User: The target is a DNA/RNA-binding protein Alba-like domain-containing protein from Nitrososphaerota.

Target sequence: MSYAMSALIQLTHSGEIIIKARGLSISRAVDVAEIVTKRLGNGAYDIKDIKIDTEKLGTGDEIRSVSTIDIVVAKK

Starting nanobody, numbered sequentially: QVQLVESGGALVQPGGSLRLSCAASGFTLRTALSRWYRQAPGKEREWVAGMLGEIEIISYEDSVKGRFTISRDDARNTVYLQMNSLKPEDTAVYYCNVRSGGEYWGQGTQVTVSS

This is the structural model for those sequences.
């Protein structure tokens, strides 16, 4: 809930936010986007874009791949 | 003791690029609200970009969208502002601001975009 309220405050200020997450945090990013657009925003905001990708983390022998998501939420 | 140290400001030509850094000590940026502000001569300090928390809720001021990118390196406890396609209007002192229990400011780094 606190991320969702913080997201809404930034969204009302700027008109657009990008919610980025990696790995296990992706479900929380989706939850925040849905809460803002479906519960807290009074129908004023939409999810405008979703991009998924893979990112390499670490160095040398410790390089690993992790899934990423970028969710753009903006005013209708 | 909490410290924020900005670096990377320089003189560049229009269309150029710069990356600003804000290295934090005394607390972690991973869960903080990190922001960049700028102040041009004779103008009020204005917000440029923000990033909050582990899921990175990111926002930009309209005039920099698509040109500036805020990012964070948790291993170095550093937040960055990548500035591309720089314009003379971007000339300002850029300040790092972090809110995590308290609110903290860096000393600023000068960016000048001129022919």
């Amino acid at each position: 809930m606190s991320y969702a309220m913080s997201a809404l405050i930034q969204l009302t200020h700027s008109g657009e936010i990008i919610i980025k997450a990696r790995g296990l945090s992706i479900s929380r990013a989706v939850d925040v986007a849905e809460i803002v657009t479906k519960r807290l925003g009074n129908g004023a905001y939409d999810i405008k874009d979703i991009k998924i990708d893979t990112e390499k983390l670490g160095t040398g022998d410790e390089i690993r791949s992790v899934s990423t998501i970028d969710i753009v939420v903006a005013k209708k | 003791q909490v410290q924020l140290v900005e670096s990377g400001g320089a003189l560049v030509q229009p269309g150029g690029s710069l990356r600003l850094s804000c290295a934090a000590s005394g607390f972690t940026l991973r869960t903080a609200l990190s922001r960049w502000y700028r102040q041009a001569p004779g103008k009020e300090r204005e917000w440029v970009a923000g990033m909050l928390g582990e899921i990175e809720i990111i926002s930009y001021e309209d005039s920099v969208k698509g040109r500036f990118t805020i990012s964070r390196d948790d291993a170095r406890n550093t937040v960055y502002l990548q500035m591309n396609s720089l314009k003379p209007e971007d000339t300002a002192v850029y300040y790092c601001n972090v809110r995590s229990g308290g609110e903290y400011w860096g000393q600023g780094t000068q960016v000048t975009v001129s022919s």

Advisor: All structures and binding outcomes here are computed rather than measured.

User: Does I58P leave the nanobody's affinity intact?

Advisor: No, predicted affinity drops sharply. I58, in CDR2, forms a backbone hydrogen bond with target strand residue I18 and rests against target I18 and K20. The proline design has no reliable pose. Proline lacks an amide hydrogen and fits strands poorly, so it probably disrupts this pairing. The starting nanobody remains the template, the best design so far.

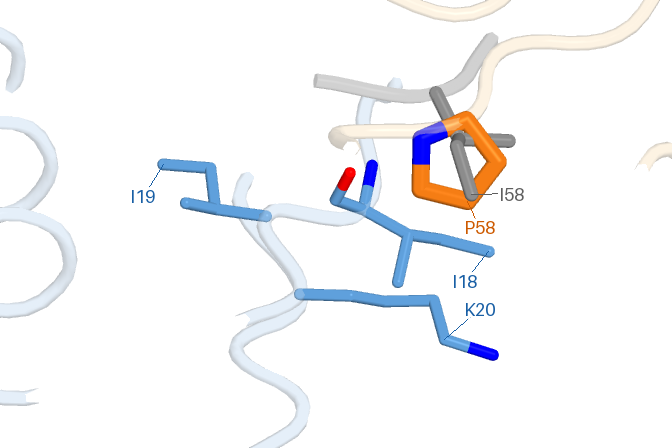
I58P overlaid on the earlier pose near target I18, I19 and K20, with the old side chain gray, the new one orange and target residues blue. Only one of the repeated predictions is pictured each time, with dashes for its possible hydrogen bonds; a bond that most other predictions lack is treated as absent in the text.

User: Does E54W lose or gain affinity relative to the template?

Advisor: It loses predicted affinity. E54, in CDR2, makes a salt bridge with target R28 and a backbone hydrogen bond to target Y3. Tryptophan keeps that bond, adds another to Y3 and lies against both residues. Contacts also grow elsewhere, but apparently do not make up for the lost charge.

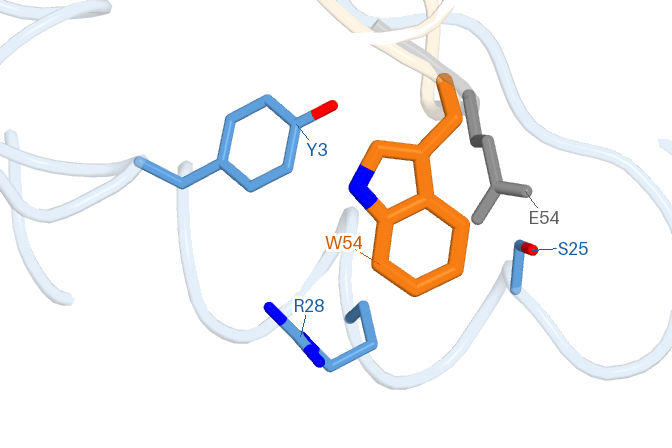
E54W beside target Y3, S25 and R28.

User: Determine whether I55V/E56A retains, exceeds or falls short of the template's binding.

Advisor: It exceeds it in the predictions and becomes the template. Binder I55 sits against target Y3 and V32 and bonds to the K20 backbone. The smaller valine instead meets helical Y3, R28 and A29, with a backbone hydrogen bond to Y3. Alanine at 56 gives up the salt bridge to target R22 but keeps its own backbone bond with K20.

Nearby, binder L52 gains a backbone bond to target Y3 as E54 loses one, and binder I57 reaches target I19. The loop may settle better with smaller side chains, though neither substitution can be credited alone.

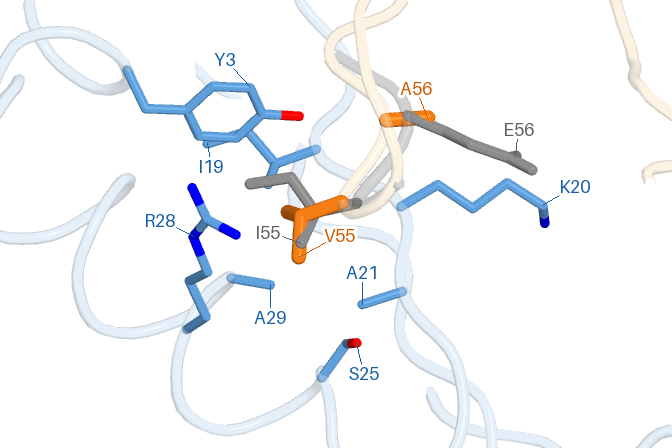
I55V/E56A among target Y3, K20, R28 and A29.

User: Is affinity preserved with G53Y/A56M?

Advisor: No, computed affinity falls steeply. In the template's CDR2, G53 only grazes target Y3, while A56 pairs with the target K20 backbone. With both enlarged, no dependable pose emerges. Crowding is plausible, but either substitution could be responsible.

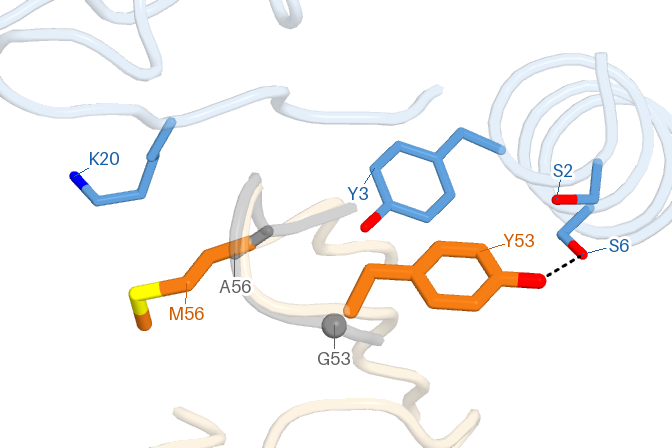
G53Y/A56M near target S2, Y3, S6 and K20.

User: Is E54L a loss or a gain?

Advisor: A predicted loss. In this template, binder E54 merely brushes target Y3, and leucine restores a backbone hydrogen bond there, so the contacts don't explain the result. Since tryptophan also fares worse, this position may favor a charged side chain.

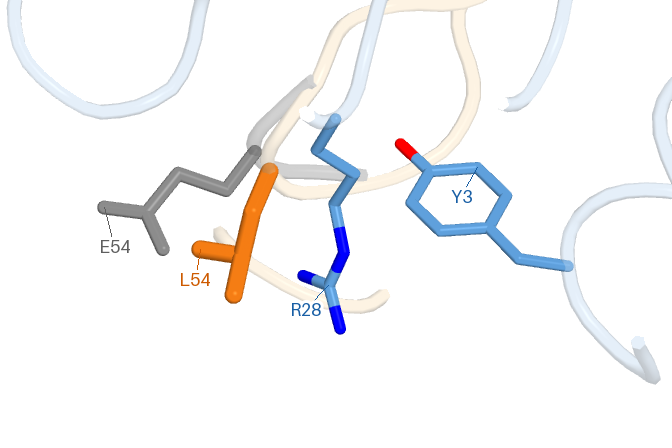
E54L with target Y3 and R28.

User: Does A56I match, exceed or fall short of the template?

Advisor: It falls far short in predicted binding. Like alanine, isoleucine bonds to the target K20 backbone, but its side chain adds no contact. Binder E54 regains its bond to target Y3, while framework Y60 loses contact with target I18. The branched bulk may shift how the strands lie together.

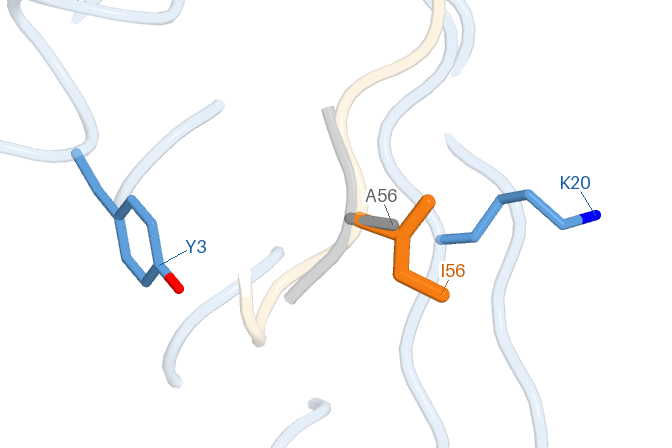
A56I next to target Y3 and K20.

User: Does G50N leave affinity intact?

Advisor: Predicted affinity actually increases, making this the new template. G50, in CDR2, has no consistent target contact, and asparagine only just reaches target Q10. The backbone bonds to target Y3 rearrange, with binder E54 gaining one and L52 and V55 losing theirs. The benefit may come indirectly through loop shape.

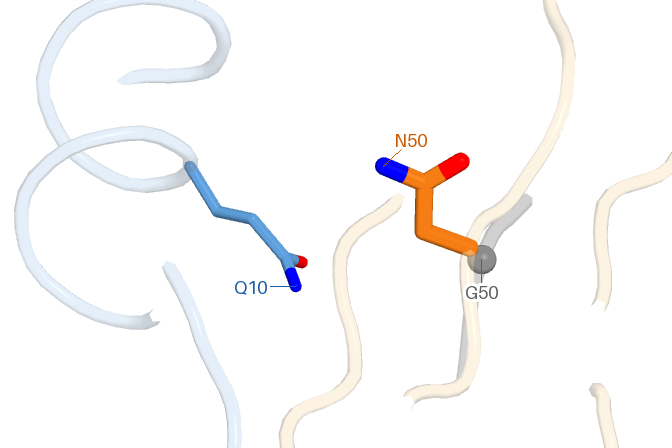
G50N near target Q10.

User: Does L52T gain or lose against that template?

Advisor: It is predicted to lose affinity. L52, in CDR2, lightly touches Y3, S6 and Q10 along one target helix. The shorter threonine skims only S6, suggesting that this position needs more reach.

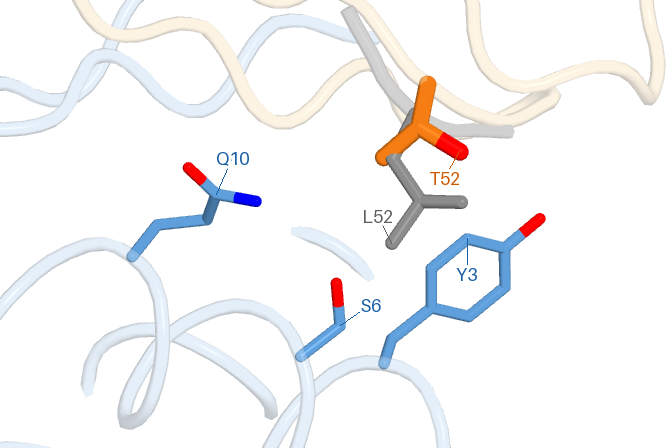
L52T facing target Y3, S6 and Q10.

User: Determine whether G53A retains, exceeds or falls short of the template's binding.

Advisor: It falls well short in the model. Alanine presses on target Y3, which glycine scarcely touches. However, binder E54 loses its bond to Y3, and binder I57 trades target Q10 and I19 for Y3. Even a methyl group seems to displace the loop, perhaps because it needs glycine's small size or backbone freedom.

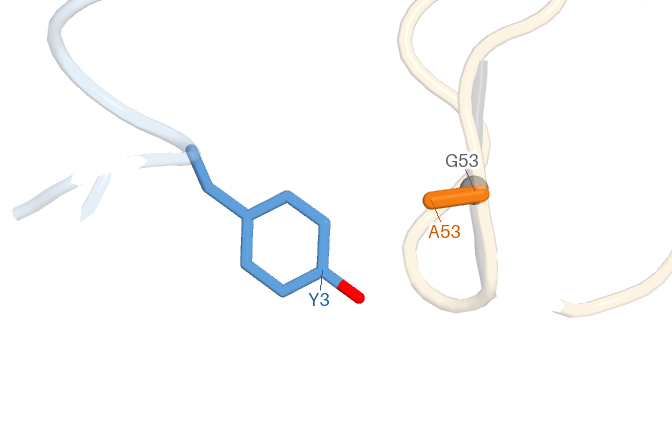
G53A beside target Y3.

User: Does affinity hold with V55D/I57K?

Advisor: No, modelled affinity drops heavily, and no convincing pose is found. Binder V55 contacts target Y3, R28 and A29, while I57, also in CDR2, sits between helical A7 and Q10 and strand residues I17 and I19 of the target. Burying charges on this largely nonpolar surface is probably costly, though the two effects cannot be separated.

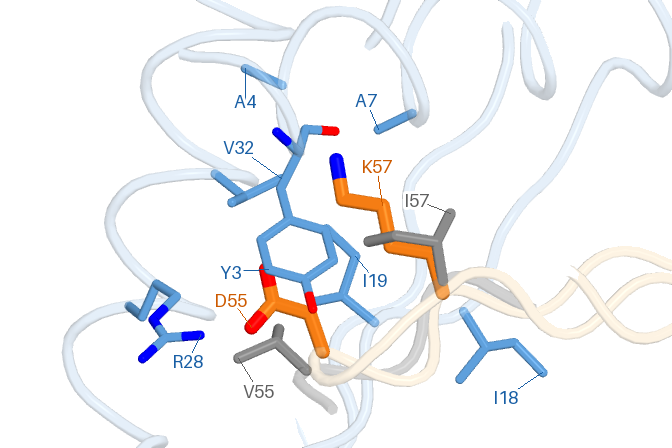
V55D/I57K overlaid on the earlier pose near target Y3, A7, I19 and R28.

User: Tell me whether G53P/I57L loses or gains affinity.

Advisor: It suffers a large predicted loss, with no trustworthy pose. Proline stiffens the loop where glycine skirts target Y3, and leucine changes the branching of the side chain lodged against target A7, Q10, I17 and I19. Since G53A alone does badly, proline could account for the loss, leaving leucine's effect unknown.

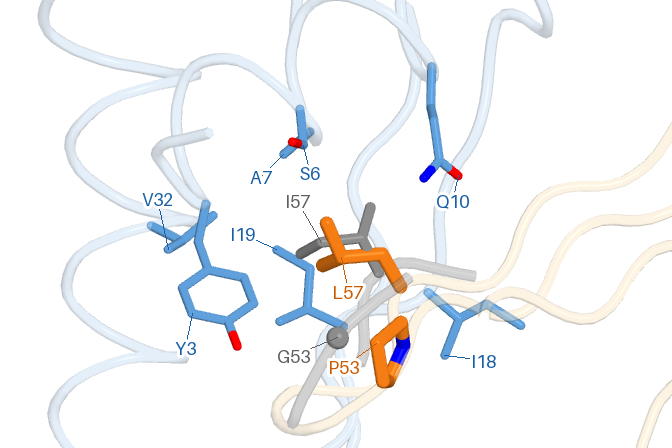
G53P/I57L among target Y3, A7, Q10 and I19.

User: Does L52Y equal, exceed or fall short of the template?

Advisor: It exceeds it in computed binding and becomes the template. Where leucine makes only glancing contacts, tyrosine packs against target Y3 and S6. Binder I57 also gains a backbone hydrogen bond to target Q10. The broad ring probably covers the helix surface better and helps seat the loop.

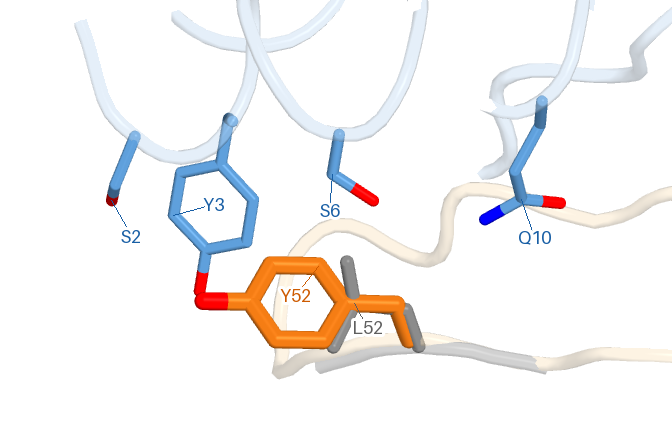
L52Y alongside target S2, Y3, S6 and Q10.

User: Does Y52Q/E54I keep affinity intact?

Advisor: No, predicted affinity drops. Glutamine replaces the ring's packing on target Y3 and S6 with faint contacts to S6 and Q10, and binder I57 loses its bond to Q10. Isoleucine at 54 keeps the backbone bond to target Y3 but removes the charge. Either substitution may contribute.

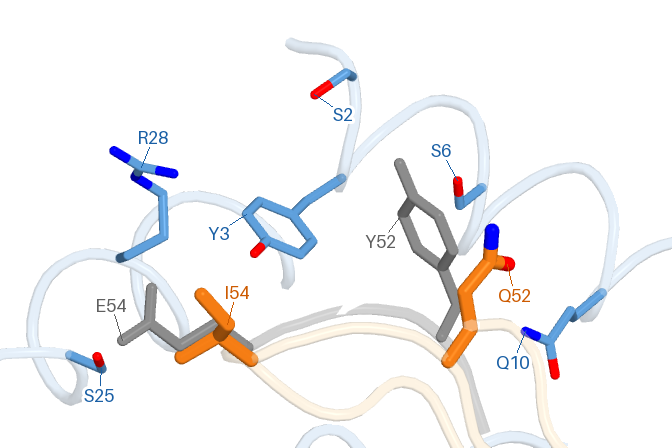
Y52Q/E54I near target Y3, S6, Q10 and R28.

User: Does Y52S gain or lose affinity?

Advisor: It loses a great deal of predicted affinity. Serine gives up tyrosine's packing on target Y3 and S6, hardly reaching S6 and Q10, and the bond from binder I57 to target Q10 again disappears. This single substitution supports the inference that the ring matters.

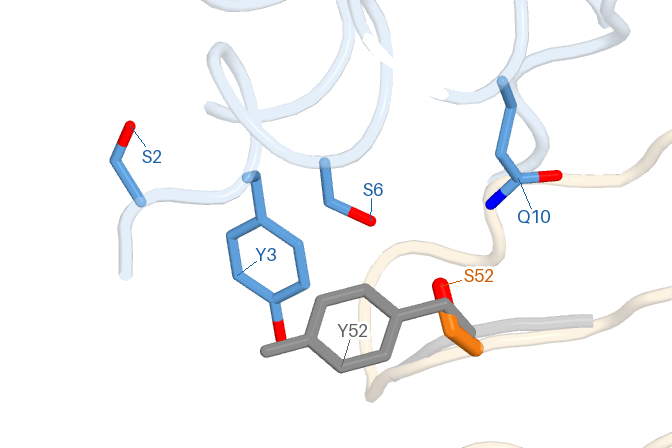
Y52S opposite target S2, Y3, S6 and Q10.

User: Determine whether N50S/G53Y retains, exceeds or falls short of the template's binding.

Advisor: It is predicted to fall far short. Binder N50 and G53 make only slight contact with target Q10 and Y3, respectively, yet replacing both leaves no credible pose. This fits the other losses at 53, while serine's own effect at 50 is unresolved.

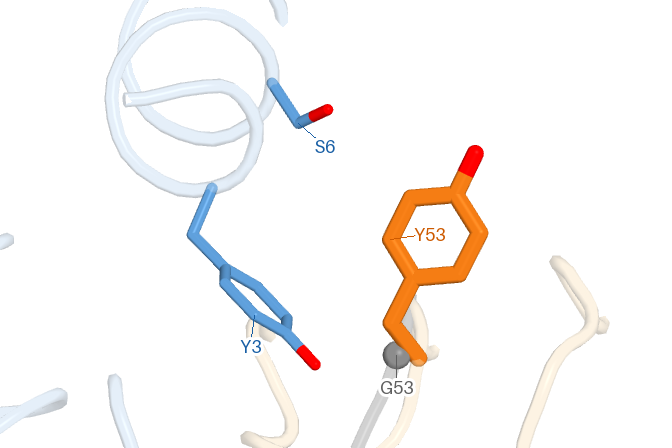
The G53Y substitution near target Y3 and S6.

User: Does S59K leave affinity intact?

Advisor: No, predicted affinity drops greatly. S59, in CDR2, sits against target Q10 and makes both a backbone and a further hydrogen bond to it. Lysine still touches Q10 but loses both bonds, and binder I57 loses its own. Binder Y60 regains contact with target I18, evidently too little compensation. Serine's short hydroxyl side chain seems suited to this polar network.

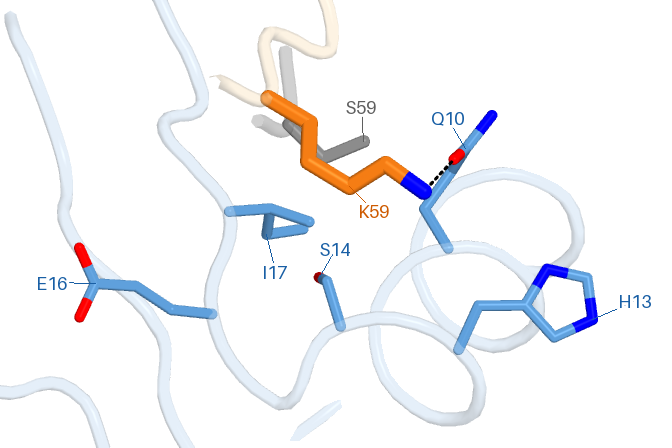
S59K near target Q10, H13, S14, E16 and I17.

User: Which design is best overall, and what does this target want from a binder?

Advisor: The best carries G50N/L52Y/I55V/E56A. It has a confidently modelled interface and far better predicted binding than the starting nanobody.

Final sequence: QVQLVESGGALVQPGGSLRLSCAASGFTLRTALSRWYRQAPGKEREWVANMYGEVAIISYEDSVKGRFTISRDDARNTVYLQMNSLKPEDTAVYYCNVRSGGEYWGQGTQVTVSS

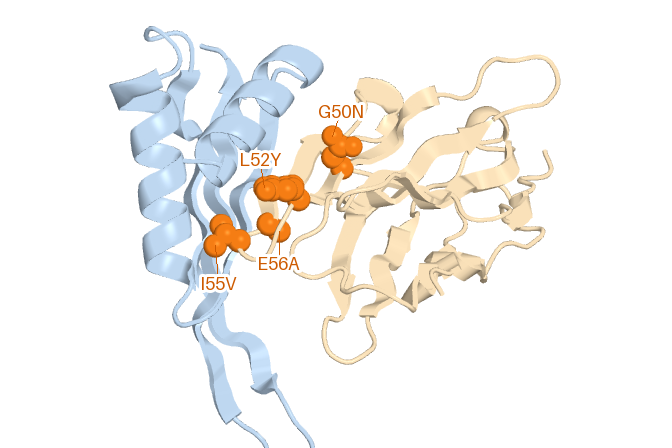
The final complex, with the target pale blue, the binder pale orange and side chains that differ from the start as orange spheres.

The predictions favor a CDR2 that pairs with the target's strand while covering the neighboring helices. Binder A56 and I58 bond to the backbones of target K20 and I18. Nonpolar V55 meets target Y3, S25, R28 and A29, and I57 fills the space among target A7, Q10, I17 and I19. Outside the loop, framework K65 contacts target E16.

They also favor an aromatic ring at binder position 52 against target Y3 and S6, and serine at 59 to hydrogen-bond with target Q10. Glycine at 53, glutamate at 54 and asparagine at 50 are preferred too, possibly for their effects on the loop.

The models argue against proline at 58, any side chain at 53, branched bulk at 56, short polar residues at 52, hydrophobic replacements at 54, lysine at 59, and charging 55 and 57 together.